User: The target is a protein phosphatase from Actinomycetes.

Target sequence: MDYKAPTYAASREANEELWSEVLPGLWQGGTHWKDVLWNTDRDHQNITRDDFDLVVTMYADANPVDWFVEEIRLGVMDAHIDDVDLPRILSVAKRVHKAWKQGDKVLIRCQAGWNRSGLITALVLIKDGMDAAAAIDLIRERRSPSALCNRSFAEWLVEQGETAVLELTPTS

Starting binder: NSRAKLIEELAEVLIELAKKYVEDDKISAQDFQKELLKELKKIMKKFIKNGMDKEEAGKIVFEILLYAEPVVNYLSYEKYER

Backbone model:
């Protein structure tokens, strides 16, 4: 694995990277405490084209990426799966999968980089052909043992994730 | 000291709001999380006004929210599944 971590990703506390590469070009991560709207100078620029081609941001208070980077901002609460806009989540997972398979370097981020980002990352892996349980295991191995600790997300992925992804793909 | 007092006040508010969330079916997870952030920011601003370093206070609030995520997830799960 030949990877160079983005510069500010190394500023996280000792036991976790800010961003983790789950598979080549597919990244999952959090937001640095200095990189939030209510806590930093708005001129602070943290993610550039040198870092990623596409960023999905699921934490509302994260500073925007550099304006040359494609960003999808998708406000999701890290709560029960029944409070999640699943059609929107699935649509974003489909978009991420397409970009990643076309060679784009993609970051999916939330606050901790565990649950909201893990939900989309898992759906991308499932759309790419991975079993739901295997996707969760890979995310926990590559990102954090705490990833997808939101029980309703993890259970939904196992029980419904493969079916949900099939509904995005036409049968014929 | 001011750091310890800030953490204590943030934890007390988290516990208080979590109790209301569990006890009141009308409070959505979104309402709970929005009110939590609002109250924690209010406490943060109070400590900054009283002389606490702005970046230190902001980091502590961010970290409380970060460590609270599993607790919030657990409470949300309990509320919807029972």
């Amino acid at each position: 694995m030949d990877y160079k971590a983005p510069t500010y990703a190394a500023s996280r506390e000792a036991n976790e990277e800010l961003w983790s590469e789950v598979l080549p070009g597919l990244w999952q991560g959090g937001t640095h405490w200095k990189d939030v709207l209510w806590n930093t100078d708005r001129d602070h620029q943290n993610i550039t084209r040198d870092d990623f081609d596409l960023v999905v941001t699921m934490y509302a208070d994260a500073n925007p990426v550099d304006w040359f980077v494609e960003e999808i901002r998708l406000g999701v609460m890290d709560a029960h799966i029944d409070d999640v806009d699943l059609p929107r989540i699935l649509s974003v997972a489909k978009r991420v999968h397409k970009a990643w398979k076309q060679g784009d370097k993609v970051l999916i981020r939330c606050q901790a980089g565990w649950n909201r980002s893990g939900l989309i990352t898992a759906l991308v892996l499932i759309k790419d052909g991975m079993d739901a349980a295997a996707a969760i295991d890979l995310i926990r191995e590559r990102r954090s043992p705490s990833a997808l600790c939101n029980r309703s997300f993890a259970e939904w992925l196992v029980e419904q994730g493969e079916t949900a992804v099939l509904e995005l793909t036409p049968t014929s | 000291n001011s750091r310890a007092k800030l953490i204590e006040e943030l934890a007390e508010v988290l516990i208080e709001l979590a109790k209301k969330y569990v006890e009141d079916d009308k409070i959505s997870a979104q309402d709970f999380q929005k009110e939590l952030l609002k109250e924690l920011k209010k406490i943060m601003k109070k400590f900054i006004k009283n002389g606490m370093d702005k970046e230190e206070a902001g980091k502590i609030v961010f970290e409380i929210l970060l460590y609270a995520e599993p607790v919030v997830n657990y409470l949300s799960y309990e509320k919807y599944e029972r």

Expert: All structures and effects on binding here are a model's predictions, not measurements.

User: Do the binder mutations M44->E and L65->K make it stick better to the target?

Expert: No, predicted binding is far worse. Binder M44 and L65, on helices 2 and 3, both lie against target W38, and the variant has no reliable placement. Putting charges at both positions may spoil the nonpolar cover for that ring. The starting design remains the baseline.

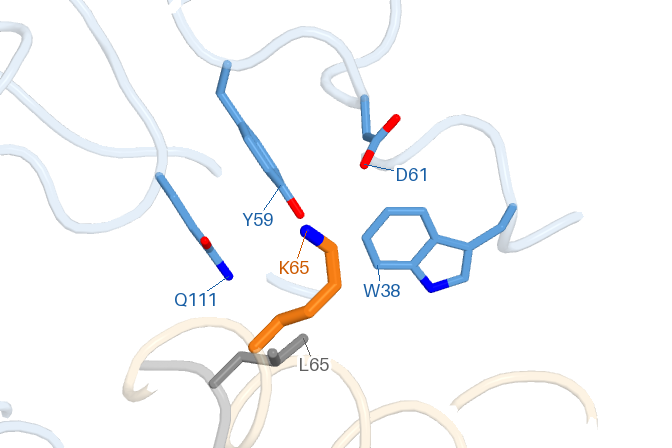
L65->K near target W38, Y59, D61 and Q111, with the old side chain gray, the new one orange and target residues blue. Dashes in these pictures mark polar contacts in a single prediction; the text goes by what most predictions agree on, which may be fewer bonds.

User: Suppose someone swaps in A29->S and V72->D. Is that an upgrade?

Expert: No, a large predicted downgrade. Both positions only graze the target before and after, but binder S76 loses its packing against target A79. The new aspartate sits near target D78, so repulsion may contribute, though the serine's share is unknown.

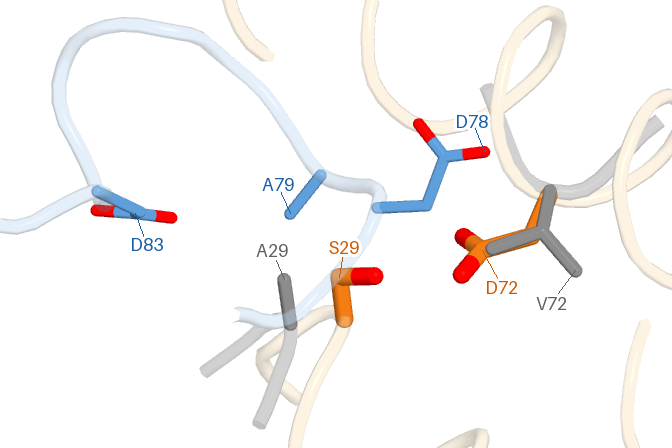
A29->S and V72->D near target D78, A79 and D83.

User: What happens to binding when the binder carries F62->E and S76->T?

Expert: It probably deteriorates sharply, and the model finds no convincing complex. On helix 3, binder F62 nestles among target W33, V36, W38, Y59 and Q111, while binder S76 hydrogen-bonds to the backbone of target H80. Glutamate seems ill suited to F62's largely aromatic pocket, although threonine's extra methyl could also interfere.

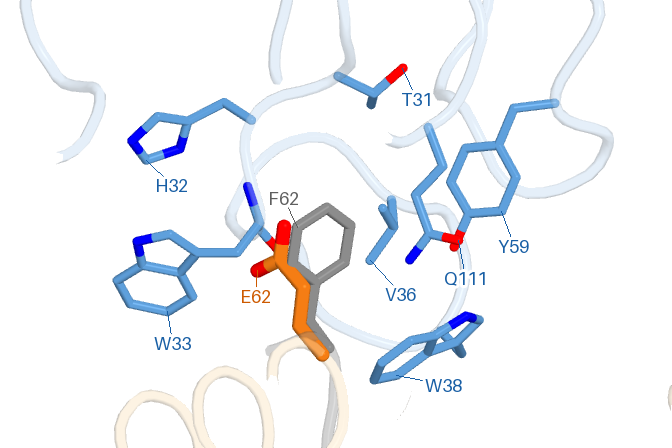
F62->E, laid onto the baseline's pose, among target W33, V36, W38, Y59 and Q111.

User: Do E69->L and Y80->F weaken the interaction?

Expert: Yes, they are predicted to weaken it. Leucine at 69 packs against target D78 and removes a like-charge pairing there, but gives up a salt bridge to target R116. Phenylalanine at 80 keeps the ring contacts but lacks the hydroxyl that bonds to target D83. Either polar loss could matter.

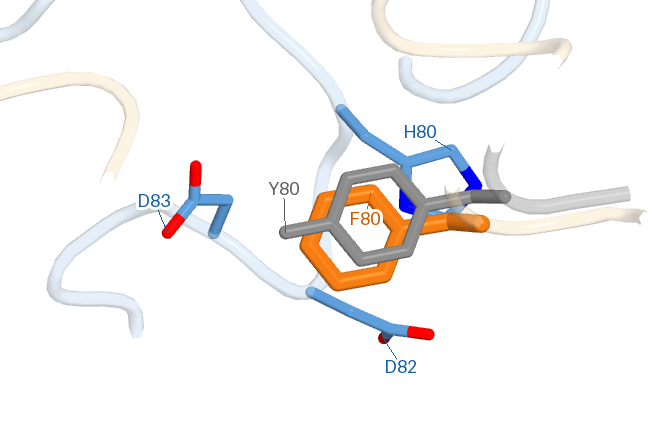
Y80->F beside target H80, D82 and D83.

User: How does binding shift if the binder takes on F62->M and E81->D?

Expert: It likely weakens greatly, leaving no dependable pose. Methionine is nonpolar but lacks F62's flat ring, so that pocket may need shape as well as hydrophobicity. Shortening binder E81 could also cost its hydrogen bond to target H80.

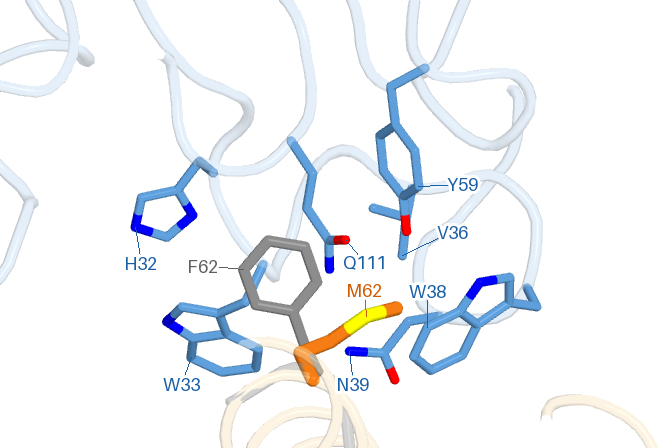
F62->M, laid onto the baseline's pose, among target W33, V36, W38, Y59 and Q111.

User: Does the binder hold on better with K41->F and Y77->L?

Expert: No, modelled binding is much worse. Position 41 still touches target W38. Leucine at 77 stays against target R151 and S152 but loses the tyrosine's hydrogen bonds to R151 and E155, a plausible cause. Binder Y80 also loses its bond to target D83.

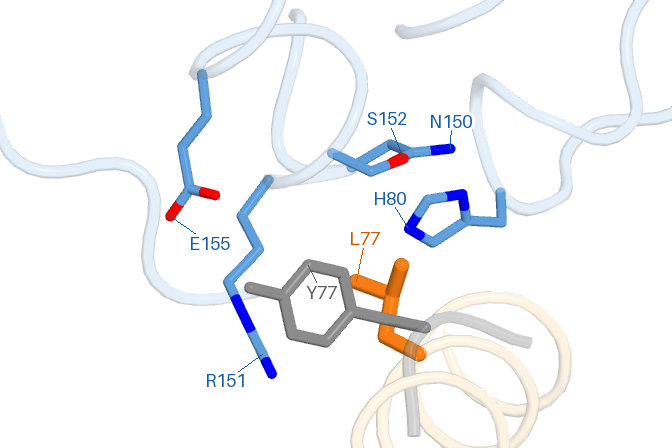
Y77->L near target H80, R151, S152 and E155.

User: Would M44->H with N73->L be an upgrade?

Expert: No, a steep predicted downgrade, with no trustworthy docking. Binder N73 hydrogen-bonds to target D78, which leucine's side chain cannot do. Histidine also replaces a flexible chain beside target W38 with a rigid ring, so the cause is ambiguous.

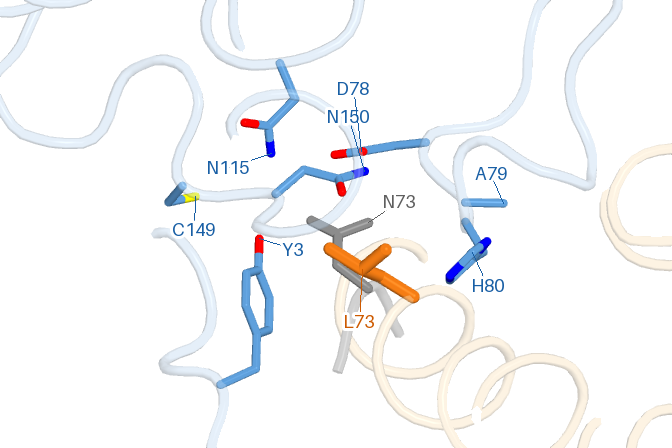
N73->L near target D78, A79, C149 and N150.

User: What happens with Q33->Y and K41->R?

Expert: Binding probably stays level. On helix 2, tyrosine rests against target M77 as glutamine does. Arginine keeps the contact with target W38 and adds a salt bridge to target D61, without evident benefit. The baseline is unchanged.

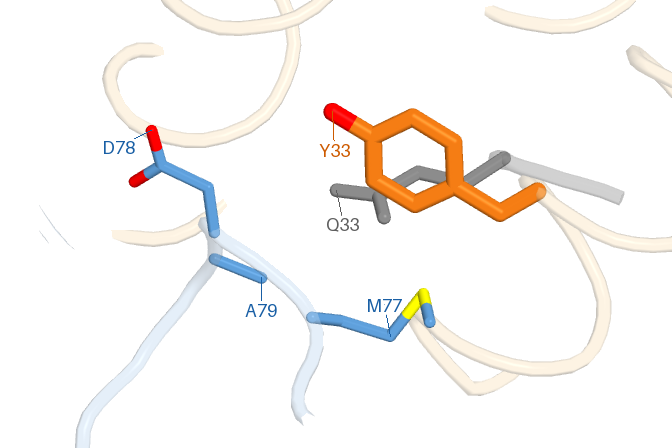
Q33->Y beside target M77, D78 and A79.

User: Do L37->R and E81->H weaken the interaction?

Expert: No, it is essentially unaffected in the prediction. Binder L37 only brushes target W38 and D61, whereas arginine forms a salt bridge with D61, as does binder K41 in this variant. Histidine at 81 preserves the hydrogen bond to target H80. Again, pairing with D61 brings no apparent gain.

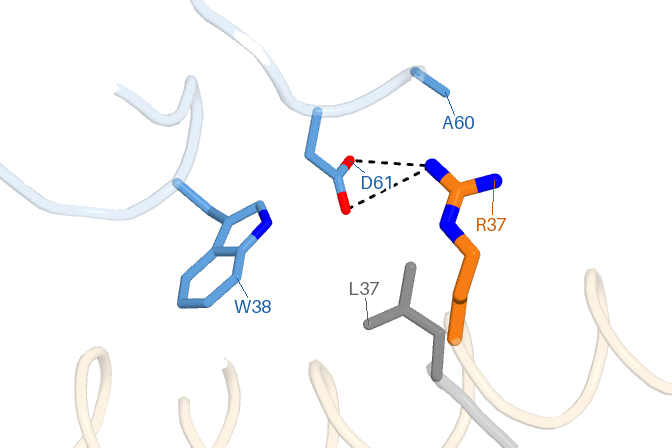
L37->R near target W38, A60 and D61.

User: How would binding shift with M44->K and P70->L?

Expert: It would probably strengthen. Lysine trades methionine's packing on target W38 for hydrogen bonds to that residue's backbone and to target N39. Its long reach and donor tip may suit this loop better than glutamate or histidine. Binder P70 has no steady contact, but leucine reaches target Y8 and W114, and removing proline may also stabilize helix 3. Either mutation could be responsible, and both enter the new baseline.

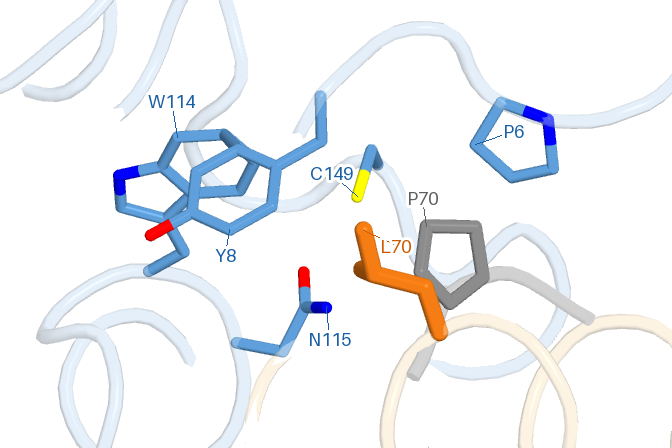
P70->L near target Y8, W114 and N115.

User: Do V72->N and S76->F improve binding over that baseline?

Expert: No, predicted binding drops heavily. Binder V72 packs against target A79 in this baseline, and asparagine loses that contact. Phenylalanine at 76 touches target A79, H80 and D83 but forfeits serine's hydrogen bond to the H80 backbone, which extra bulk may not make up for.

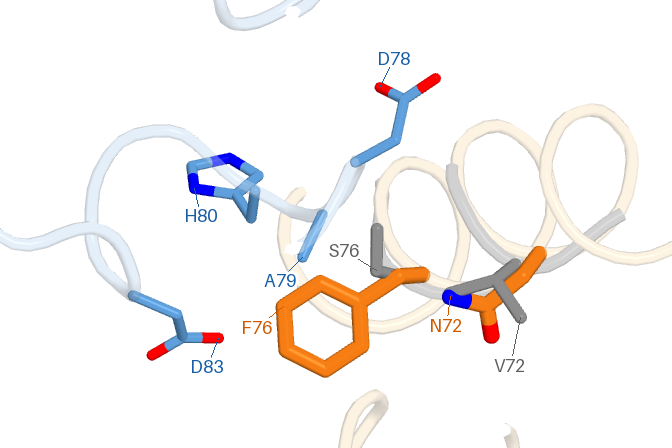
S76->F and V72->N near target D78, A79, H80 and D83.

User: Suppose E55->D and V72->L go in. Is that an upgrade?

Expert: Yes, a predicted upgrade, and this variant becomes the baseline. The contacts don't explain it. Aspartate, like glutamate, touches target W33, pairs with target K34 and sits near the like-charged target D41. Leucine, like valine, packs against target A79. A nonpolar preference at 72 would fit the poor aspartate and asparagine variants, but no variant isolates it.

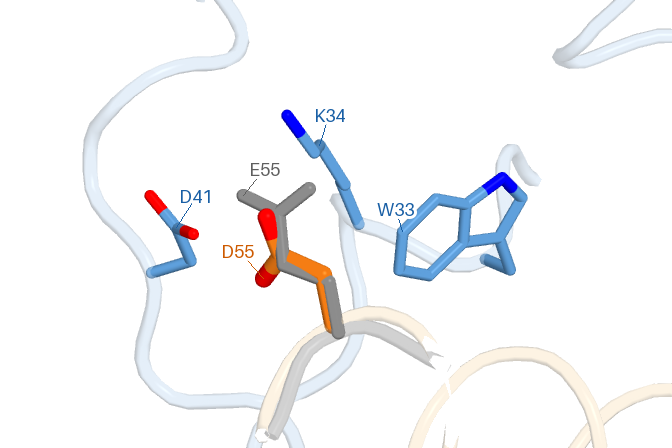
E55->D near target W33, K34 and D41.

User: What happens when the binder carries E63->D and Y74->E?

Expert: Binding probably holds level, so neither is kept. Position 63 loses a marginal contact with target R12. Glutamate at 74 forms a salt bridge with target R151, where tyrosine has no steady partner, while binder L66 slips off target Q111. These changes may be minor or may cancel.

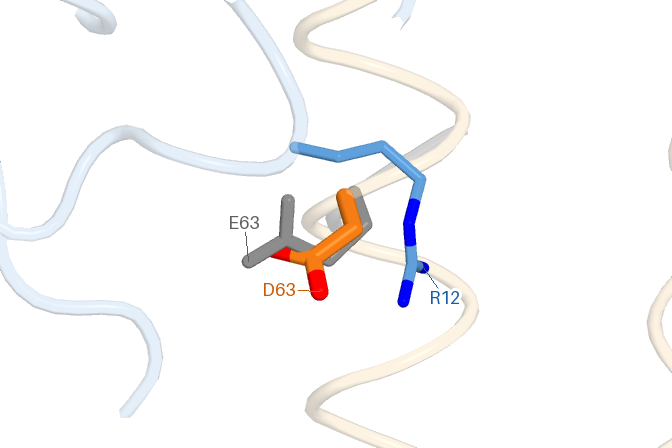
E63->D near target R12.

User: Do E63->M and Y77->E weaken the interaction?

Expert: Yes, the model has it weakening severely. Methionine at 63 loses only the faint contact with target R12. Glutamate at 77 loses the packing and hydrogen bonds at target R151 and E155, and binder N73 lets go of target D78. Together with the leucine variant, this suggests that Y77 is important.

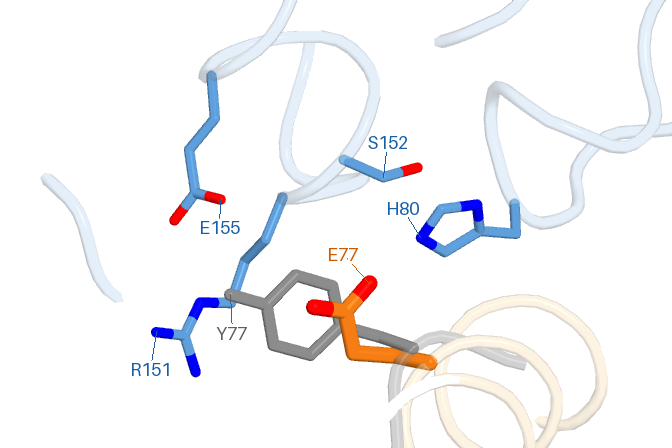
Y77->E near target H80, R151, S152 and E155.

User: How does binding shift with Q33->Y and E63->D?

Expert: It probably does not shift, and the baseline stands. Tyrosine keeps the contact with target M77 and here hydrogen-bonds to target Y59 and D61. Aspartate only skims target Y8 and R12, and binder L66 again leaves target Q111. Both mutations have also appeared in other neutral variants, suggesting that they are tolerated.

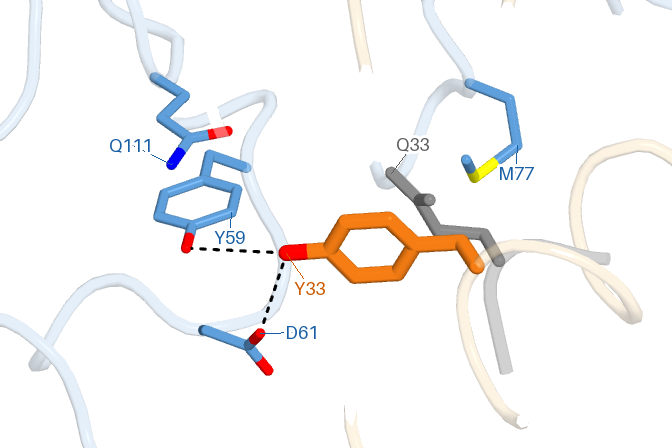
Q33->Y near target Y59, D61 and M77.

User: Which design is best overall, and what does this target want?

Expert: The best carries M44->K, E55->D, P70->L and V72->L. It is predicted to bind far better than the start, with a confidently modelled interface.

Final binder: NSRAKLIEELAEVLIELAKKYVEDDKISAQDFQKELLKELKKIKKKFIKNGMDKDEAGKIVFEILLYAELVLNYLSYEKYER

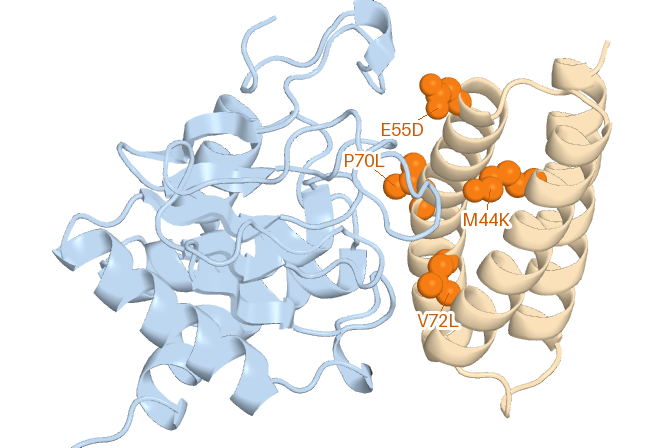
The final complex, with the target pale blue, the binder pale orange and side chains that differ from the start as orange spheres.

Since the mutations come in pairs, each preference is an inference. The predictions favor an aromatic F62 in the pocket lined by target W33, W38 and Y59, with nonpolar V61 and L65 against target W38. Further along helix 3, they favor leucines at 70 and 72 for target W114 and A79, and Y77 to pack and hydrogen-bond at target R151 and E155.

They also favor binder side chains with specific polar partners: K44 for target W38's backbone and N39, D55 for target K34, E69 for target R116, N73 for target D78, a small S76 for target H80's backbone, and Y80 for target D83.

They argue against losing the ring at binder position 62 or 77, placing a charge at 65 or a polar residue at 72, and removing the polar groups at 69, 73, 76 or 80. Added salt bridges to target D61 or R151 bring no predicted gain.